# Binder chemistry against a Myb/SANT-like protein

The target is a Myb/SANT-like DNA-binding domain-containing protein from Gigasporaceae.

Target sequence: MWEIEEIRFLIAERKSRNIEYHQMLKKNQFWLSVAECLNRRFNTFYTSNQCKGKFQQLVKEYNLMRLYRAGNEDQSTLLGQLFFKEFHSLFWLRPRKNDYKHELIYRAITTNDNHTFLNRILNHLPNHLPLMMQAWAN

Starting minibinder: SILEELARQADEALQQLEDYLDSVEDPPGAGGGADDDDDDEAENLFWAQFFNTADPIIARTQSLLALMEAEAERLASQ

Predicted starting complex, target first:
């Protein structure tokens, strides 16, 4: 069914795109994008609903593992064990203000792919230099 | 100069964006673990209103930076 490397790819996509996921009005479009990338990468035929369902399963198994480690549950699963440490970072939670503030400022100033252009204009934007340097270093 | 005026306006637009981002509250359920919320009306309304304000500011900033690039290129070709 699902191979471990396919599951790792699914987790990596959801993790790296967490802010995007929560800002989208139609979450199914996110899962369609993930399914397309995963299927191309692994030559598979997963649907968006299968990707969503699998991720939901992983969250549920993490929560079960959390309760098991706390002594409030007497069973756990292999996937809950395997991915516990990564899910314990709580990477899928809804973003806070500071999580998306810097992304939006970065987006506003990085529509040009030309690093030479950005360097040429830095001296003309002194009030935002620290923020621009932070966004650039990203 | 043209470049200096564009830079002033771009700096103003970035300040407007930063001020707006600092003024908004956290979205509903920030830090919470709802993974499949296509139907979360409060969150959807928040983001719709947020981008209704933020997108014009972002677009203005991008336009001003593009004009600065064009002016810098024009000066370099003289």
């Amino acid at each position: 069914m699902w191979e471990i490397e396919e599951i790792r790819f699914l987790i990596a996509e959801r993790k790296s795109r967490n802010i995007e996921y929560h800002q989208m009005l139609k979450k199914n479009q996110f899962w369609l994008s993930v399914a397309e990338c995963l299927n191309r990468r692994f030559n598979t035929f997963y649907t968006s609903n299968q990707c969503k369902g699998k991720f939901q399963q992983l969250v549920k198994e993490y929560n079960l593992m959390r309760l098991y480690r706390a002594g409030n549950e007497d069973q756990s699963t292999l996937l809950g064990q395997l991915f516990f440490k990564e899910f314990h970072s709580l990477f899928w939670l809804r973003p806070r203000k500071n999580d998306y503030k810097h992304e939006l400022i970065y987006r506003a100033i990085t529509t040009n792919d030309n690093h030479t252009f950005l360097n040429r204009i830095l001296n003309h934007l002194p009030n935002h230099l620290p923020l621009m340097m932070q966004a650039w270093a990203n | 100069s043209i470049l200096e005026e564009l830079a002033r306006q771009a700096d103003e637009a970035l300040q407007q964006l930063e001020d707006y981002l600092d003024s908004v509250e956290d979205p509903p359920g920030a830090g919470g673990g709802a993974d499949d919320d296509d139907d979360d009306e409060a969150e959807n309304l928040f983001w719709a209103q947020f981008f209704n304000t933020a997108d014009p500011i972002i677009a203005r900033t991008q336009s001003l930076l593009a004009l600065m690039e064009a002016e810098a290129e024009r000066l370099a070709s003289q």

However plausible, the structures and binding effects described here are computed predictions, and none has been measured.

## The binder's loop and second helix

The D11S+G32E+G33P substitutions are predicted to enhance affinity for the target. Binder P33 packs against target W92 and L93, which glycine only grazed, and E32 keeps the backbone hydrogen bond to target R94. S11 makes no steady contact here. Replacing glycines may stiffen the loop usefully, but the pose also shifts, and no single substitution can be credited. This variant becomes the current lead.

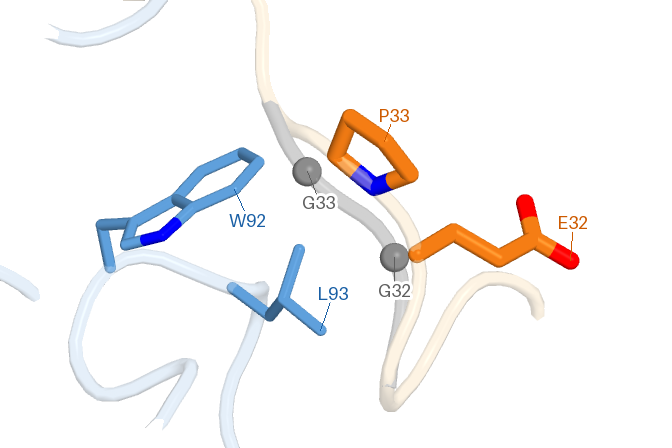
G33P and G32E beside target W92 and L93, with old side chains gray, new ones orange and target residues blue. The close-ups each come from a single predicted structure, whose polar contacts are dashed; the text follows the consensus of the predictions, so the two can differ.

E43I+F51S is a large predicted gain for binding. In the second helix, I43 lies against target R94, as glutamate did. S51 trades phenylalanine's packing on target Q23, Y100 and L104 for a hydrogen bond to Q23, whose amide may favor a small polar partner. Binder E18 also gains a salt bridge to target K101. Both substitutions join the current lead.

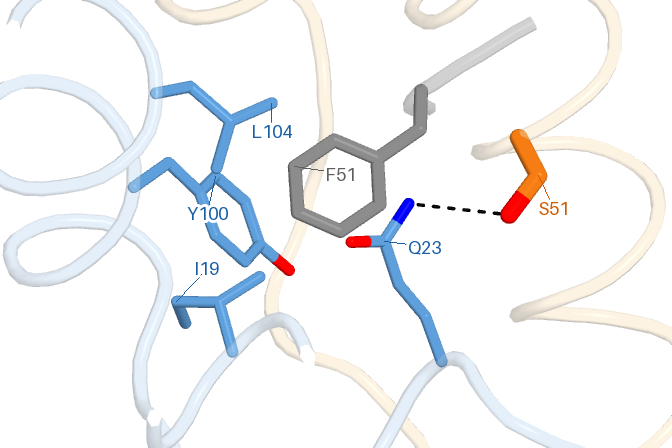
F51S with target I19, Q23, Y100 and L104.

Per the model, binding after D26A+F50Y, relative to the current lead, moves sharply downward. No reliable pose emerges. In the lead, binder D26 hydrogen-bonds to the backbone of target K97, and F50 rests on target Q23, Y100 and L104. Alanine cannot make that side-chain bond, and tyrosine's hydroxyl may fit poorly. The lead stays unchanged.

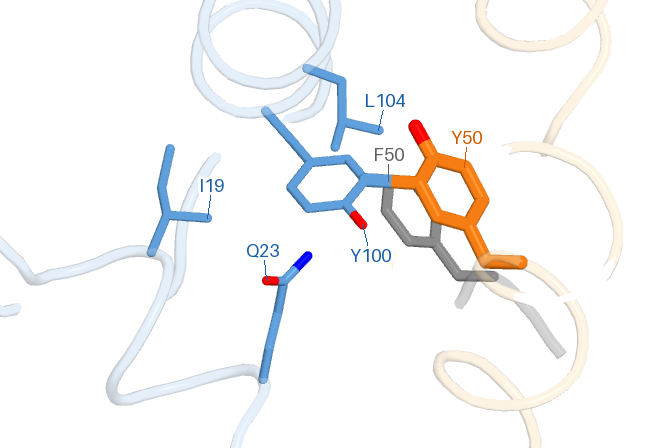
F50Y with target I19, Q23, Y100 and L104.

The A34L+D55P+L65W substitutions are predicted to reduce affinity greatly, again leaving the pose uncertain. The lead's A34 touches target R94, its D55 makes little contact, and its L65 sits against hydrophobic target I109, F117 and M133. Tryptophan may crowd that patch, while proline at 55 could disrupt the helix.

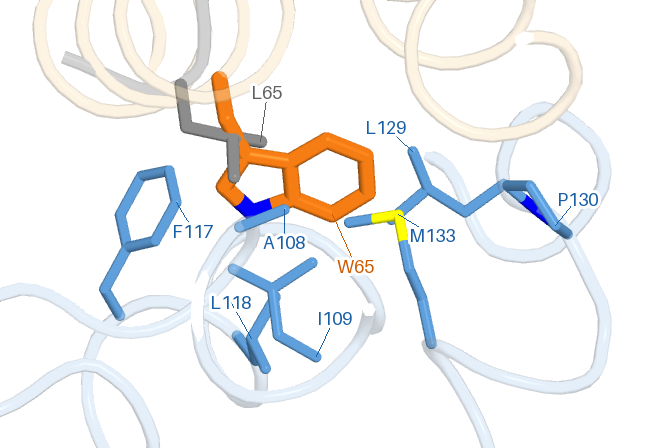
L65W laid onto the earlier design's pose, with target residues including I109, F117 and M133.

## The first helix and its neighbors

L17A+L21V+E25Q is a large predicted loss for binding. Binder position 17 moves from target I105 to L104, while position 21 leaves L104 for K97. Q25 keeps the backbone bond to target Y100. Shortening both leucines plausibly loosens the fit between the helices, and the salt bridge from binder E18 disappears too.

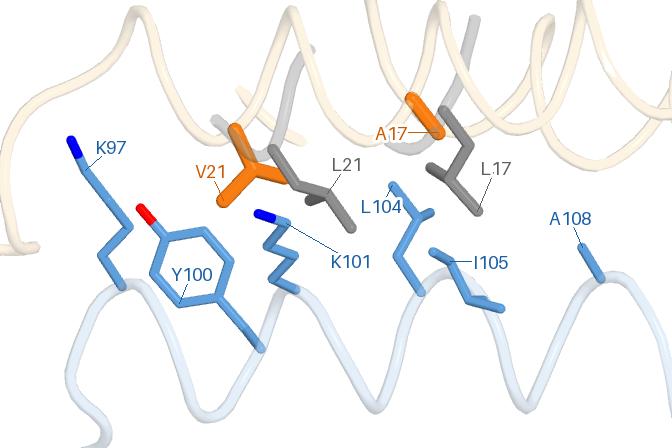
L21V and L17A with target residues including K97, L104 and I105.

Modelled binding after G29M+A34P+S51A moves downward from the current lead. M29, like glycine, hardly reaches target R94, and P34 leaves R94 for target Y21, H22 and W92. Without a hydroxyl, A51 loses the hydrogen bond to target Q23. That fits a role for serine, although the loop changes could also be responsible.

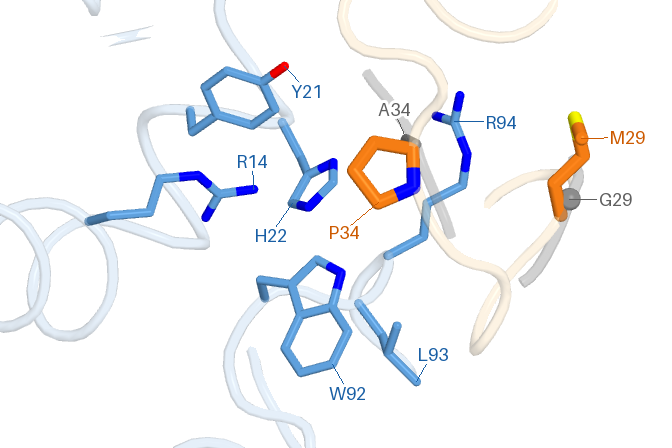
A34P and G29M with target Y21, H22, W92 and R94 among the residues drawn.

The S11D+E18T+E25K substitutions are expected to reduce affinity substantially. In the current lead, S11 hydrogen-bonds to the backbone of target H128 and packs on P130, whereas aspartate only brushes that loop. T18 gives up glutamate's salt bridge to target K101 and its packing on M132. K25 retains the backbone bond to target Y100, so the clearest losses lie in the first helix.

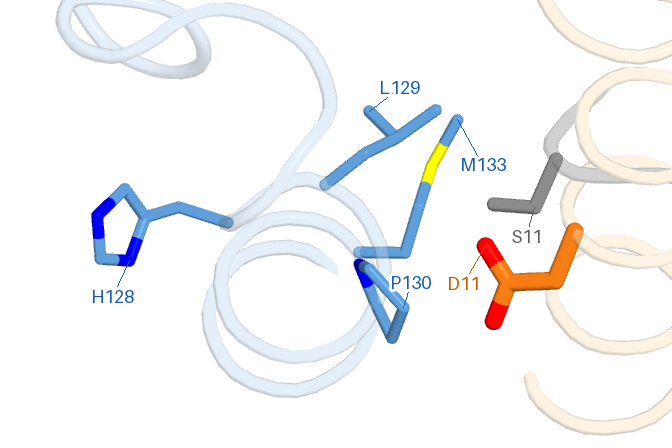
S11D with target H128, L129, P130 and M133.

S11W+E25N+A30W is a heavy loss for computed binding. W11 spreads over target P130, M132 and M133 but loses the bond to H128. N25 no longer bonds to target Y100, and W30 touches target R96, as alanine did. The added hydrophobic surface apparently fails to make up for the lost hydrogen bonds.

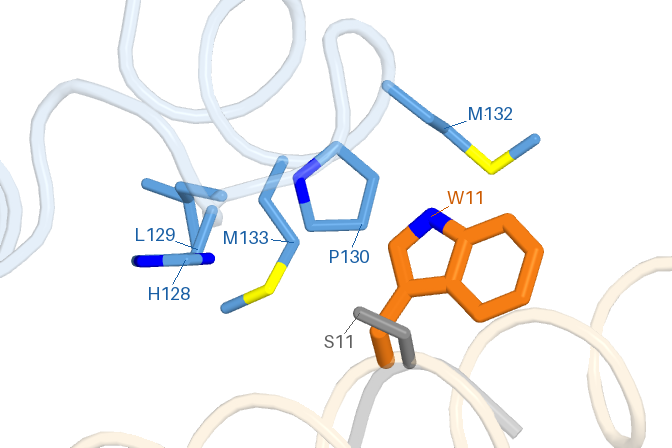
S11W with target H128, L129, P130, M132 and M133.

Per the model, binding after L17M+N44L+E69A falls well below the current lead. M17 still meets target I105, and L44 still meets target L25. A69 remains against target F117 but cannot form glutamate's salt bridge to R120. That missing charge pair may matter, though binder L14 and L21 also lose some packing.

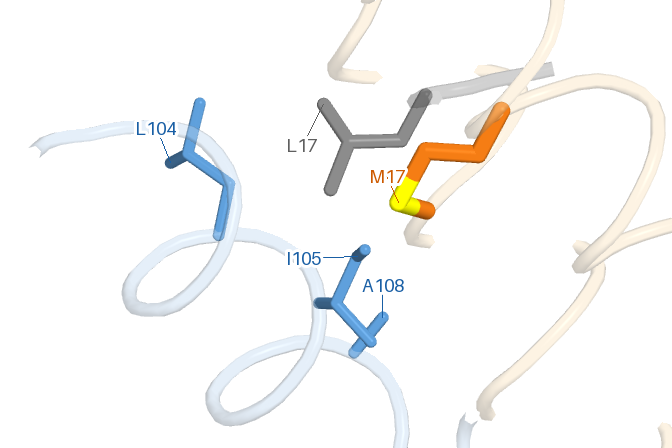
L17M with target L104, I105 and A108.

## Around the target's Y100 and K101

The V24T+E32K+S51F substitutions are predicted to reduce affinity markedly. T24 loses valine's contact with target Y100. K32 keeps the backbone bond to target R94, but puts a positive charge where glutamate formed a salt bridge with it. F51 restores packing on target Q23, Y100 and L104 at the cost of the Q23 hydrogen bond, another hint that serine suits this site.

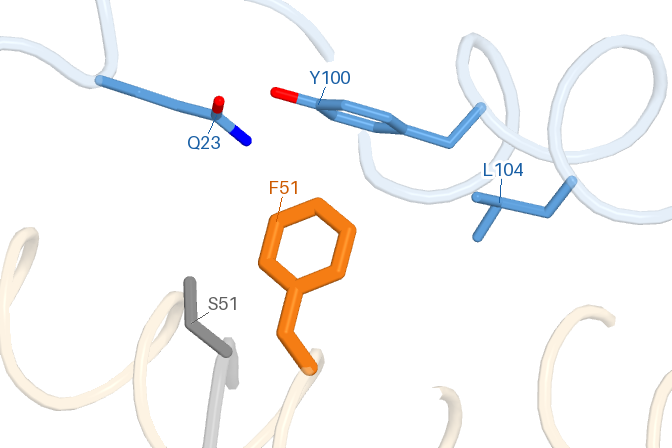
S51F with target Q23, Y100 and L104.

L3V+E4L+D22W is a major predicted loss for binding. Binder L3 packed on target H124 and L125, and E4 on L125, but their replacements only skim H124. W22 loses aspartate's salt bridge to target K101, and the bridge from binder E18 goes too. The first helix seems to lose its grip at both ends.

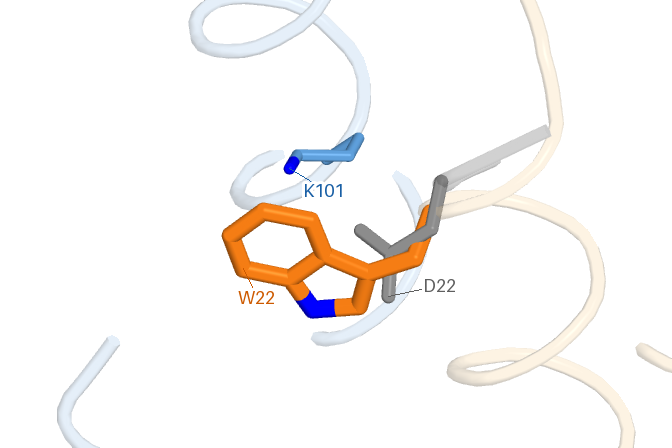
D22W with target K101.

Relative to the current lead, modelled binding after L17I+P27V moves far downward. I17 shifts from target I105 to L104. Binder P27 nestled against target P95, R96 and Y100, whereas valine contacts R94 instead. Neighboring binder residues 24 and 25 also let go of Y100, suggesting that proline's ring helps position the loop.

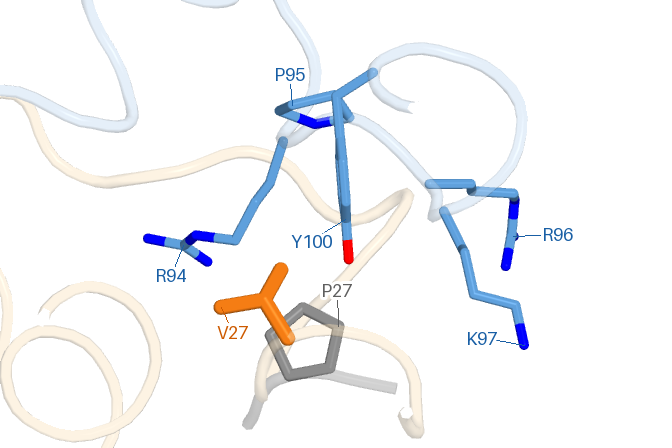
P27V with target R94, P95, R96, K97 and Y100.

## Aromatic and polar contacts across the interface

The P33L+W47L substitutions are computed to reduce affinity severely, and the binder has no dependable placement. The lead's P33 rests on target L93, while its W47 spans target I19, H22, Q23, P95 and Y100. Leucine probably cannot cover the same surface as tryptophan, although losing the loop proline may contribute.

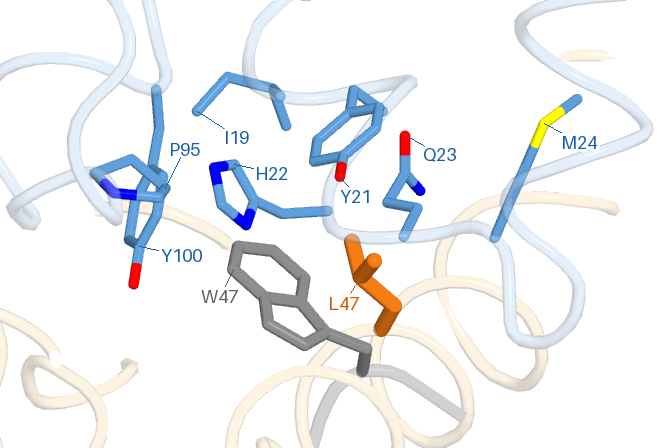
W47L laid onto the earlier design's pose, with target residues including I19, H22, Q23, P95 and Y100.

E18L+D35Y+D36A is a large expected loss for binding. L18 packs on target I105 and M132 but gives up the K101 salt bridge. Y35 reaches target Q56, V59 and W92, where aspartate had little contact. A36 loses hydrogen bonds to target Y21 and W31 and a salt bridge to K52. The missing acidic contacts probably outweigh the new packing.

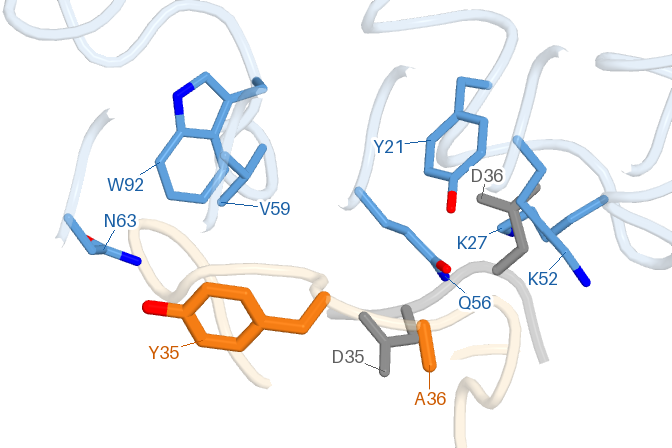
D36A and D35Y with target residues including Y21, K52, Q56, V59 and W92.

Per the model, binding after P27W+W47Y moves steeply downward from the current lead. W27 contacts target K97 and Y100 but leaves P95 and R96. Y47 touches target R94 and Y100, abandoning I19, H22, Q23 and P95. An aromatic ring alone thus seems insufficient to reproduce tryptophan's fit.

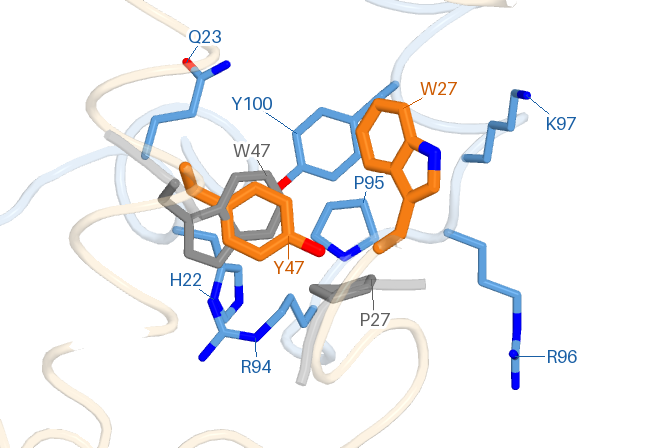
W47Y and P27W with target residues including H22, Q23, P95 and Y100.

The A7F+D26T+I58V substitutions are predicted to reduce affinity. F7 packs on target L125 and M133, where alanine made little contact. However, T26 loses the bond to the backbone of target K97, and the shorter V58 keeps target R107 and A108 but no longer reaches L104. These losses may mask any benefit from phenylalanine.

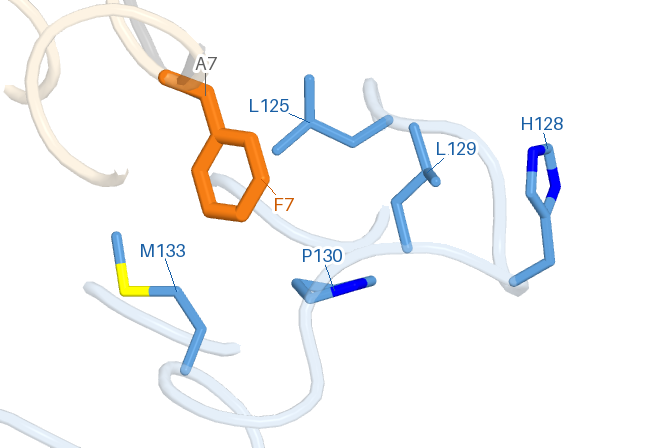
A7F with target L125, H128, L129, P130 and M133.

## What the target asks of a binder

The best design carries D11S+G32E+G33P+E43I+F51S. Its predicted binding is far better than that of the start, and its interface is modelled with confidence.

Final sequence: SILEELARQASEALQQLEDYLDSVEDPPGAGEPADDDDDDEAINLFWAQFSNTADPIIARTQSLLALMEAEAERLASQ

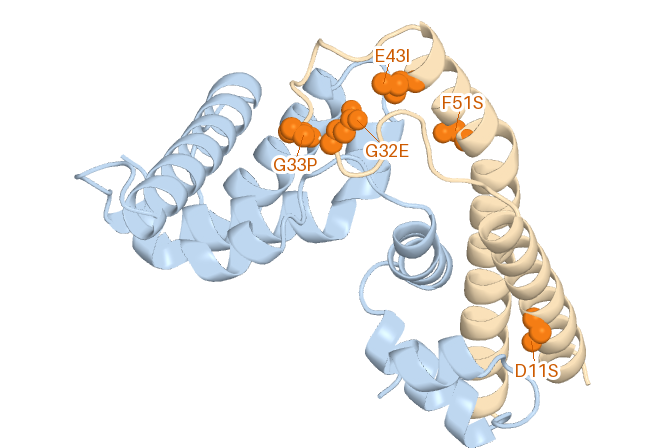
The final complex, with the target pale blue, the binder pale orange and side chains that differ from the start as orange spheres.

Because substitutions came in groups, preferences at individual positions remain inferences. The predictions favor aliphatic binder residues L14, L17, L21, I58 and L65 against the hydrophobic surface formed by target L104, I105, A108, I109, F117 and M133. They also favor binder W47 and F50 beside target Q23 and Y100, with prolines at binder positions 27 and 33 against the target's L93 to R96 loop.

Around this packing, the models prefer acids facing the target's basic residues: binder E18 and D22 at K101, E32 at R94, D36 at K52 and E69 at R120. Short polar side chains supply hydrogen bonds, from binder S11 to the backbone of target H128, D26 to the backbone of K97, and S51 to Q23.

The predictions argue against removing or reversing those charges, shrinking W47 or the packed leucines, and placing proline within the second helix. They also discourage adding bulk at the expense of a hydrogen bond or salt bridge.